User: The target is a phage DNA packaging protein from Lactobacillaceae, or possibly one domain of it: MADETDELLDDLKLSLRIDGDDDDSLLNRLLSAARSNIVGKVGNNITGFYDHNDEFNWAVMLLASHWYINRSATDDVERYETPIALEDLTLSLKELYLVAERGVDDGQTDSGISI

The starting minibinder is: SAAMKILKKLLKELKYAETVKEVKEIFKKAIEEAKKMGVPEEKIEYYISQYEKGEELFKGAPEDDPEALIMLKYLVQKFAKYLLKVEEEREQ

Backbone model:
């Protein structure tokens, strides 16, 4: 658990061009909040759906970085538009989730790997 | 090792890349390094396909689009870090 979080933190810092560790606590909180936000929009009733899920990690990266970029400008709330690519990824995840959910409802057999 | 030094240099270049074009050039260098390392072509093709999906998501975006840069840098660094892990395991 902590190792996966640490890896995504390092990935986020590279993508955001962040040097040093001063913002690590903030970045980890943003990653955690981003995961919760996306899971809440997509669904949380399929064990393992988010494990090794590239589109989920893409969405988490975009959302956490979006919040980080806009973290200091509360006066400019109108400029904090949700990224279009994030909406596309969230919709794609929701579609995949609904397909997987239908498969679970149709049978008890674990088909193996989360999508 | 020489591969590790190259990959770490690419990650540093990636961090400070300012355009999608620069990110793609770094990705191509990582692909060439993976081939020199003997990484299976199936694995290289996987990372290429992921990068192409990222490009499609940001089709038409400006070269300096922050979200495109964040996503494409993420995809390239996943590949480079995978390659670093492969090389580290070989040296152990």
């Amino acid at each position: 658990m902590a190792d996966e979080t640490d890896e995504l933190l390092d990935d986020l810092k590279l993508s955001l061009r962040i040097d040093g560790d001063d913002d690590d606590s903030l970045l980890n909180r943003l990653l955690s909040a981003a995961r919760s936000n996306i899971v809440g929009k997509v669904g949380n009733n399929i064990t393992g759906f988010y494990d090794h899920n590239d589109e989920f990690n893409w969405a988490v990266m975009l959302l956490a970085s979006h919040w980080y970029i806009n973290r200091s400008a509360t006066d400019d709330v109108e400029r904090y538009e949700t990224p279009i690519a994030l909406e596309d990824l969230t919709l794609s995840l929701k579609e995949l989730y609904l397909v997987a959910e239908r498969g679970v409802d149709d049978g008890q057999t674990d088909s193996g790997i989360s999508i | 090792s020489a591969a590790m030094k190259i990959l770490k240099k690419l990650l540093k270049e990636l961090k400070y890349a300012e355009t999608v074009k620069e990110v793609k050039e770094i990705f191509k260098k990582a692909i060439e390094e993976a081939k020199k390392m003997g990484v299976p072509e199936e694995k290289i093709e996987y990372y290429i396909s992921q990068y192409e999906k990222g490009e499609e998501l940001f089709k038409g975006a400006p070269e300096d689009d922050p979200e495109a840069l964040i996503m494409l840098k993420y995809l390239v660094q996943k590949f480079a870090k995978y390659l670093l892990k492969v090389e580290e395991e070989r040296e152990q």

Where do they meet?

Model: The site is largely helical. The binder's third and fourth helices surround target Trp58, and the fourth also lies against target Asp11 and Ser15. The binder's first helix reaches target Leu14 and the loop from Arg17 to Asp19. All structures and binding effects described here are computed, not measured.

User: What does Glu67Asp/Gln77Asn do in the first round?

Model: The modelled interaction gets much stronger, making this the incumbent, the design that later replacements build on. Both fourth-helix side chains shorten by a carbon. Asp67 stays against target Pro83. Gln77 hydrogen-bonds to target Ser15 and the Asp11 backbone, whereas Asn77 bonds to target Asp11 and still touches target Leu14. Binder Gln50 also gains a hydrogen bond to target Asp54. Neither replacement can be credited alone.

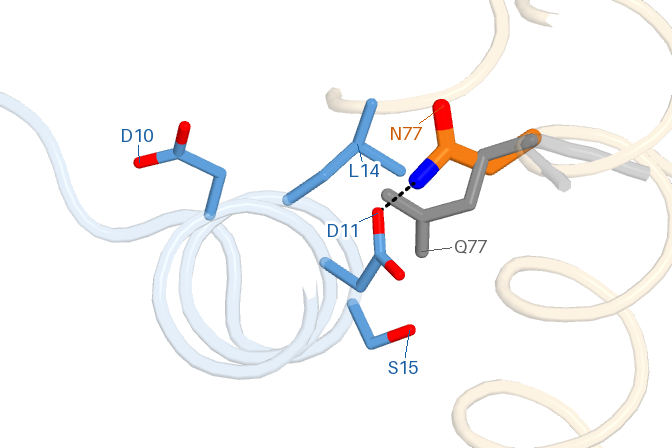
Gln77Asn near target Asp11, Leu14 and Ser15, with the old side chain gray, the new one orange and target residues blue. Here and below, any dashes link polar atoms that lie close in one sampled model; some don't hold up in repeat predictions, and the text doesn't count them.

User: How about Leu11Ile/Tyr16Val/Lys53Gln?

Model: It makes the modelled interaction far weaker and is dropped. In the first helix, Val16 still meets target Arg17 but lacks tyrosine's hydrogen bond to target Asp19. Ile11 and Gln53 preserve their predecessors' contacts, while binder Lys78 trades salt bridges with target Glu7 and Asp11 for pairing with target Asp54. The altered polar contacts may contribute.

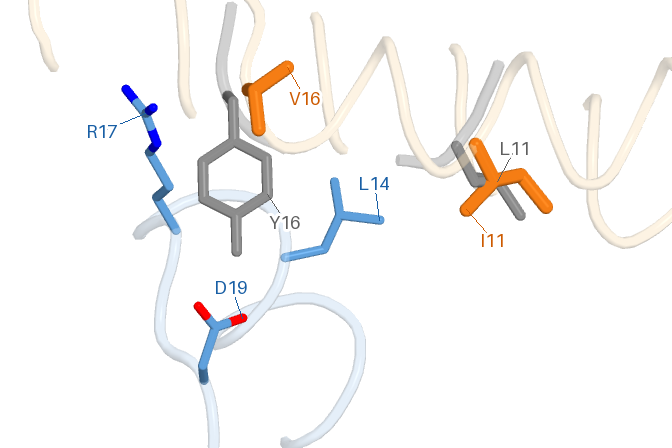
Tyr16Val and Leu11Ile beside target Leu14, Arg17 and Asp19.

User: And Leu14Tyr/Glu18Ser?

Model: The modelled interaction weakens sharply, so the incumbent stays. Binder Leu14 normally rests on the target's own Leu14, and Glu18, in a binder loop, pairs with target Arg17. Added bulk and lost charge could disturb these contacts, but the variant cannot be reliably placed.

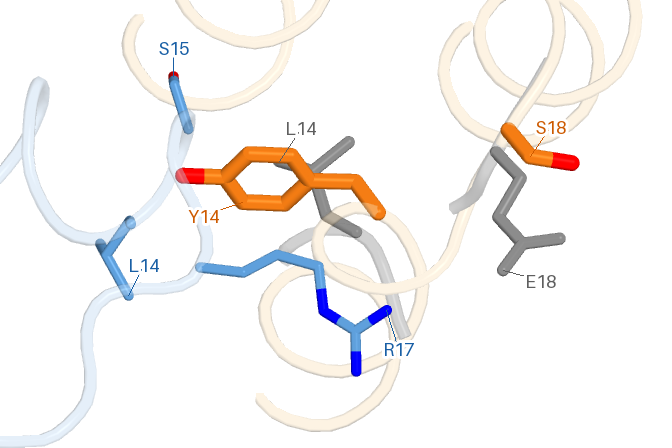
Leu14Tyr and Glu18Ser with target Leu14, Ser15 and Arg17.

User: What happens with Leu11Glu/Asp67Lys?

Model: A much weaker modelled interaction rules it out. The pair puts charge on a first-helix position that grazes target Leu14 and reverses the charge beside target Pro83. With no dependable bound arrangement, the cause stays open.

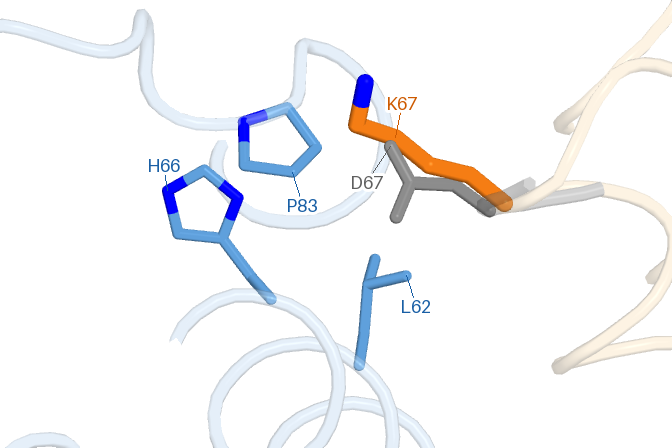
Asp67Lys near target Leu62, His66 and Pro83.

User: What about Gln50Asn/Ile70Val?

Model: The modelled interaction gets stronger, and both replacements are carried forward. Asn50, in the third helix, stays against target Trp58 but here lacks glutamine's hydrogen bond to target Asp54. Val70, in the fourth, keeps its backbone hydrogen bond to target Ser15 and its contact with target Ser65, while letting go of target Leu16. These losses do not explain the improvement.

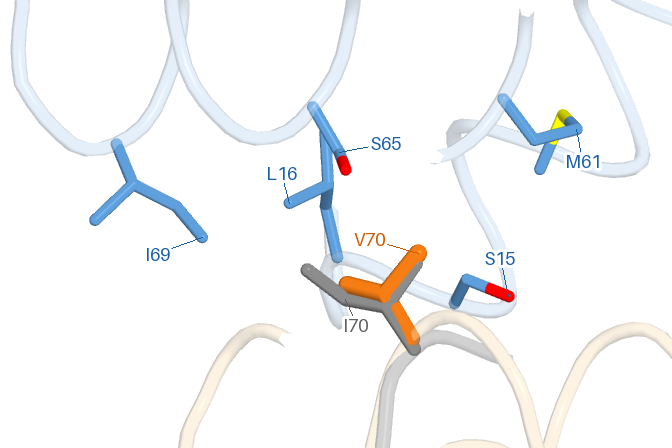
Ile70Val among target Ser15, Leu16, Met61 and Ser65.

User: How does Val70Leu/Met71Leu/Asn77Arg fare?

Model: The modelled interaction becomes far weaker, and the incumbent holds. All are fourth-helix positions: Val70 meets target Ser15, Met71 covers target Trp58 and Leu62, and Asn77 bonds to target Asp11. Larger side chains at 70 and 77 might crowd this face, but the new geometry is too uncertain to tell.

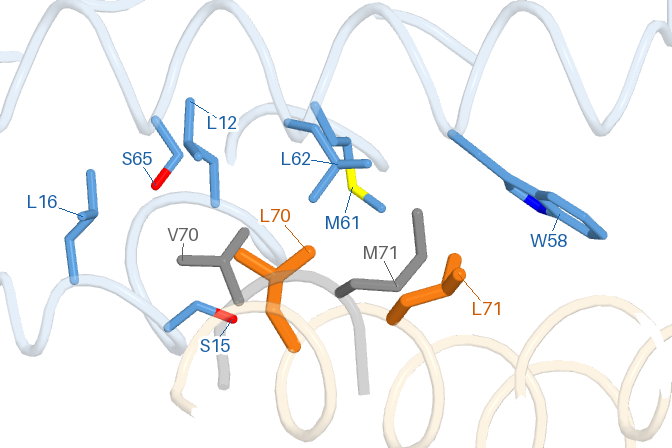
Val70Leu and Met71Leu with target Ser15, Trp58, Leu62 and Ser65.

User: And Glu52Lys/Glu88Lys?

Model: The modelled interaction is essentially unchanged, so neither is kept. These positions, in the binder's third and fourth helices, have no lasting contact with the target before or after, which probably explains why they tolerate charge reversal.

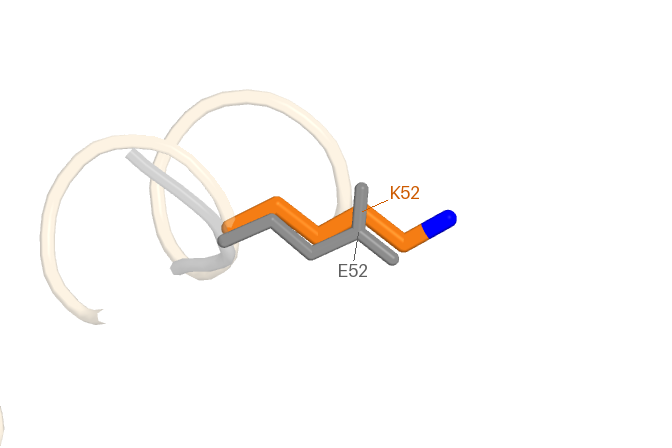
Glu52Lys, with no target residue near enough to draw.

User: What comes of Val70Ile/Lys78Arg?

Model: Little changes in the modelled interaction, and the incumbent remains. Ile70 regains target Leu16, while Arg78, also in the fourth helix, preserves lysine's salt bridges to target Glu7 and Asp11. Either valine or isoleucine seems acceptable at 70.

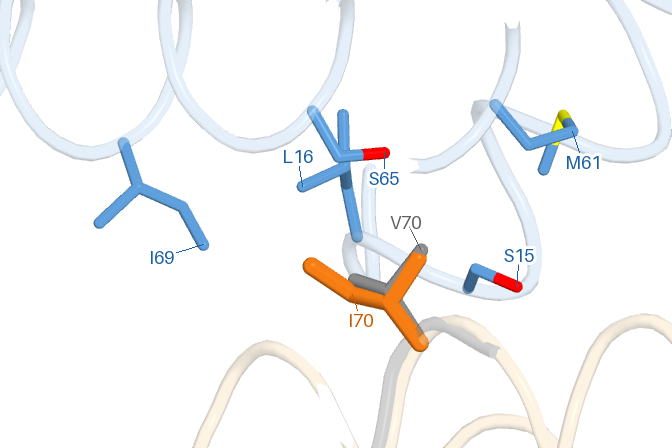
Val70Ile beside target Ser15, Leu16 and Ser65.

User: What does Phe58Met/Asn77Lys do?

Model: It greatly weakens the modelled interaction and is discarded. Met58, in the third helix, touches target Leu62 and Ala85 as phenylalanine does. Lys77 replaces asparagine's hydrogen bond to target Asp11 with a salt bridge, but binder Lys78 and Lys81 lose theirs to that residue. The new charge may simply compete with its neighbours for a partner.

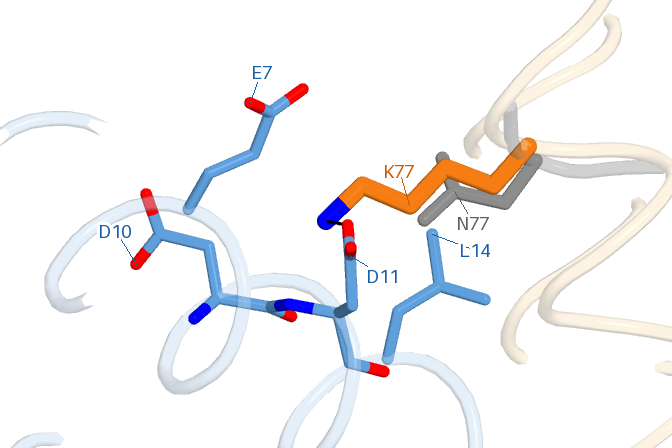
Asn77Lys near target Glu7, Asp11 and Leu14.

User: And Lys78Arg/Leu84Gln?

Model: The modelled interaction stays about level, leaving the incumbent in place. Arg78 again maintains the pairing with target Glu7 and Asp11. Farther along the helix, neither Leu84 nor Gln84 steadily engages the target.

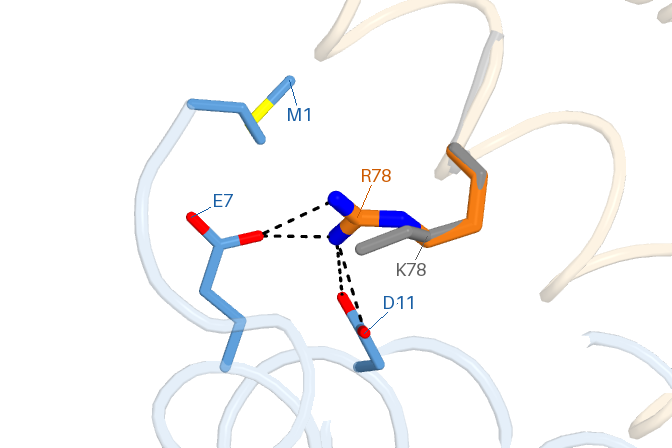
Lys78Arg with target Met1, Glu7 and Asp11.

User: How about Leu11Val/Pro66Val?

Model: There is no clear shift in the modelled interaction, and the pair is left behind. Val11 only brushes target Leu14, as leucine does. Val66, in the fourth helix, sits more fully against target Ile69 than proline. However, binder Tyr16 loses its packing against target Arg17, and Lys78 its bridge to target Asp11, possibly offsetting that gain.

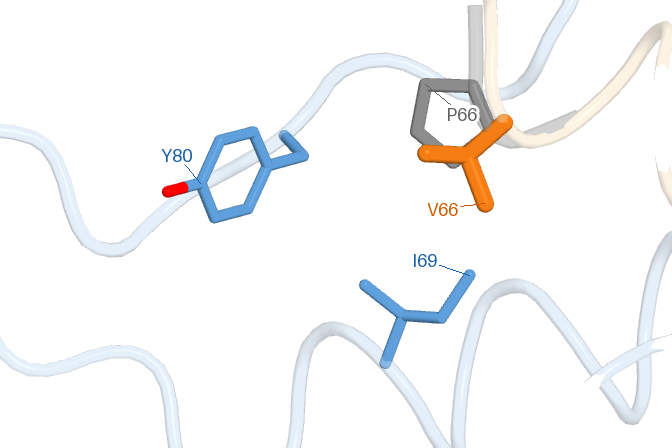
Pro66Val beside target Ile69 and Tyr80.

User: What happens with Glu18Asp/Asp67Ile?

Model: The modelled interaction holds roughly steady, so the incumbent stands. The shorter Asp18 still pairs with target Arg17. Ile67 exchanges a hydrogen bond that Asp67 makes here with target His66 for packing against target Ser65 and His66, and still touches target Pro83. That may be an even trade.

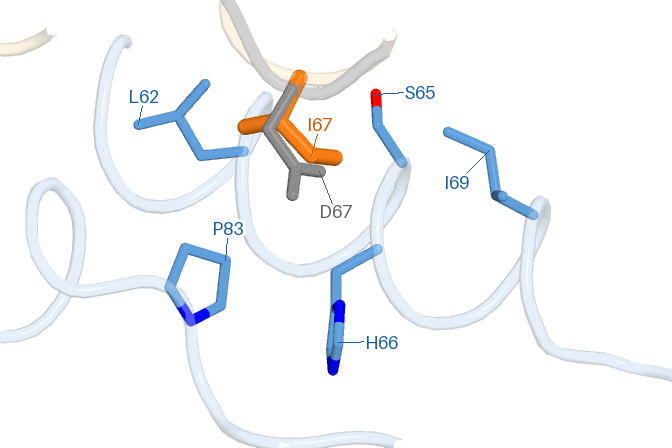
Asp67Ile among target Ser65, His66 and Pro83.

User: And Asn50Trp/Val70Asn/Asn77Tyr?

Model: This round leaves the modelled interaction much weaker, and nothing is kept. Bulky rings replace small amides beside target Trp58 and Asp11, while a polar group replaces valine beside target Ser15 and Ser65. Crowding or poorly satisfied polar groups are plausible causes, though no trustworthy complex emerges.

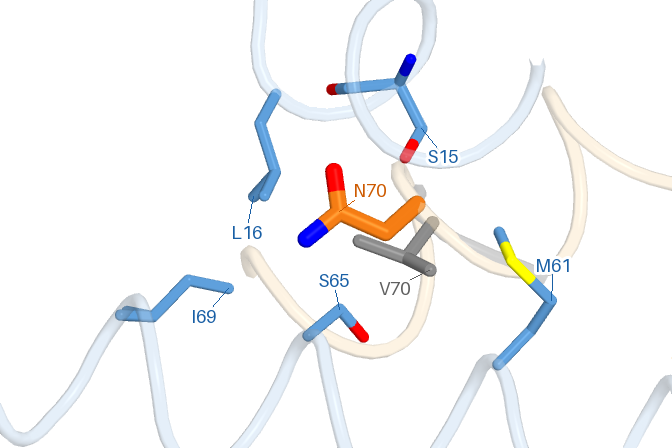
Val70Asn near target Ser15, Met61 and Ser65.

User: What about Lys15Trp/Tyr74Leu?

Model: The modelled interaction gets far weaker, and the pair is rejected. In the first helix, Trp15 spreads over the target loop but gives up lysine's salt bridge to target Asp19 and hydrogen bond to the target Ile18 backbone. Binder Tyr16 also loses its bond to target Asp19. In the fourth helix, Leu74 retains target Asp11 and Met61 but loses tyrosine's reach to target Leu8 and Trp58, along with the backbone hydrogen bond to target Ser15. Either replacement could be costly.

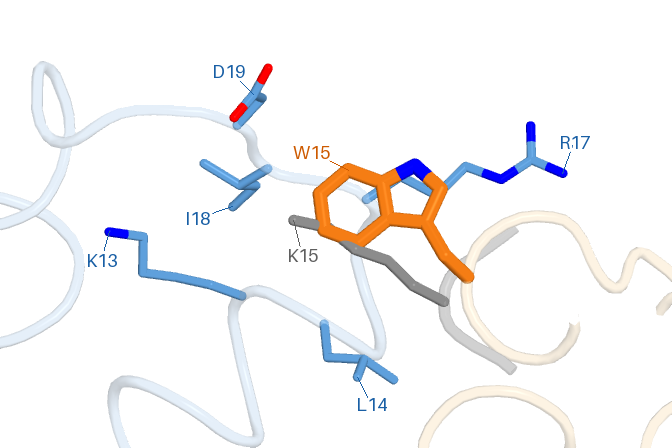
Lys15Trp with target Leu14, Arg17, Ile18 and Asp19.

User: How does Tyr16Asn/Met71Leu/Lys78Tyr fare?

Model: A stronger modelled interaction makes this the new incumbent. Asn16 hydrogen-bonds to target Arg17 instead of Asp19, and Leu71 preserves methionine's hydrophobic contact with target Trp58 and Leu62. Tyr78 surrenders the salt bridges to target Glu7 and Asp11 and merely skims target Asp54, so those bridges appear dispensable. Binder Val70 also picks up target Met61. The individual contributions cannot be separated.

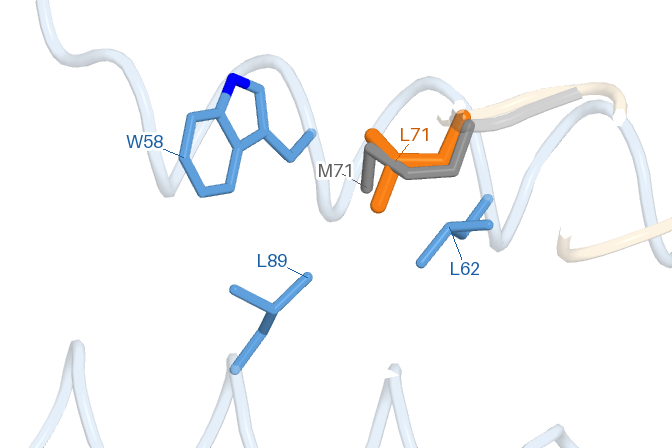
Met71Leu beside target Trp58, Leu62 and Leu89.

User: And Leu14Tyr/Leu57Phe?

Model: The modelled interaction weakens greatly, so both leucines stay. Binder Leu14 meets target Leu14, while Leu57, in the third helix, nestles among target Trp58, Ala85 and Leu89. The variant's placement is unresolved, but rings may fit these spots poorly. Both rounds containing Leu14Tyr fare badly, although neither isolates it.

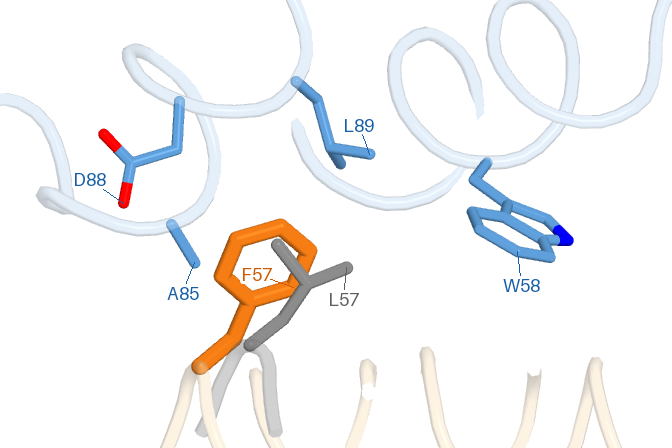
Leu57Phe among target Trp58, Ala85, Asp88 and Leu89.

User: What does Phe58Thr/Asp67Ala do?

Model: It leaves the modelled interaction much the same and is not adopted. Thr58 loses target Leu62 and scarcely reaches target Ala85, and binder Leu71 also parts from target Leu62. Ala67 still meets target Pro83. This edge of the interface seems to tolerate smaller side chains.

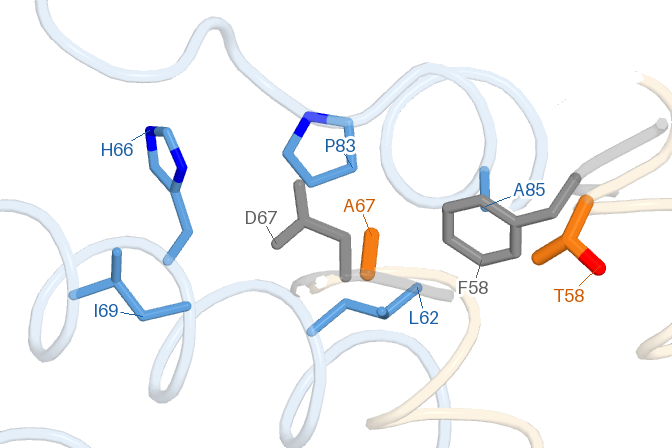
Asp67Ala and Phe58Thr near target Leu62, Pro83 and Ala85.

User: How about Asn16Lys/Glu18Asp/Lys81His?

Model: The modelled interaction is about as strong as before, and the incumbent is retained. Lys16 stays against target Arg17, now with a backbone hydrogen bond, and Asp18 keeps the salt bridge to it. His81, in the fourth helix, loses lysine's bridge to target Asp11, suggesting that pairing is not essential.

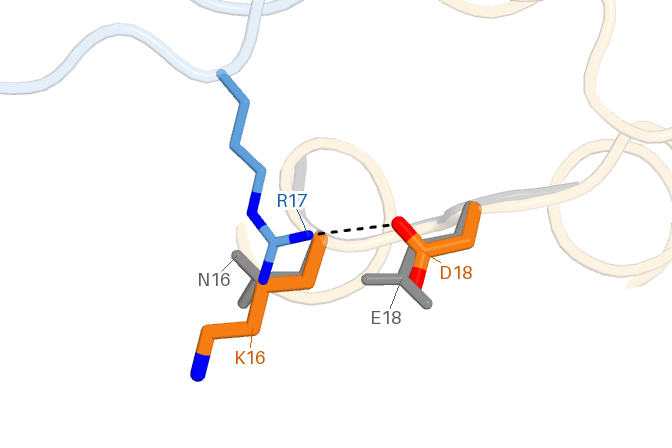
Asn16Lys and Glu18Asp beside target Arg17.

User: Which design comes out best overall?

Model: The incumbent from round fifteen, carrying Tyr16Asn/Gln50Asn/Glu67Asp/Ile70Val/Met71Leu/Gln77Asn/Lys78Tyr. Its modelled interaction is much stronger than the starting design's, and its interface is confidently predicted.

Its sequence is: SAAMKILKKLLKELKNAETVKEVKEIFKKAIEEAKKMGVPEEKIEYYISNYEKGEELFKGAPEDDPDALVLLKYLVNYFAKYLLKVEEEREQ

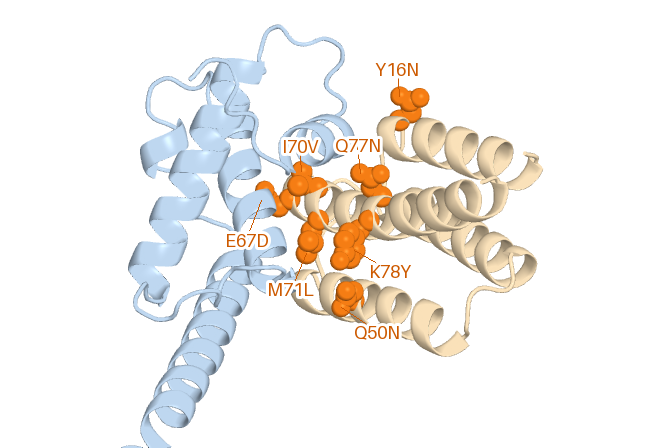
The whole final complex, with the target pale blue, the binder pale orange and side chains that differ from the start as orange spheres.

User: So what does this target want from a binder?

Model: The predictions favor hydrophobic cover for target Trp58, supplied by binder Leu57, Leu71, Tyr74 and Leu75, with the tyrosine also reaching target Leu8 and Met61. Valine or isoleucine suits binder position 70, against target Ser15. Short amides flank this core: Asn77 bonds to target Asp11, and Asn50, in the final model, to target Asp54.

Around the target's Arg17 loop, they favor binder Leu14, Lys15 paired with target Asp19, and both a hydrogen-bonding residue at 16 and an acid at 18 facing target Arg17. Binder positions 58, 67 and 78 appear more permissive, though not every combination is tolerated.

They argue against aromatic rings at binder positions 14 and 57, long basic or bulky residues at 77, and giving up Lys15 and Tyr74 together. Because every round combines replacements, these preferences for single positions remain inferences.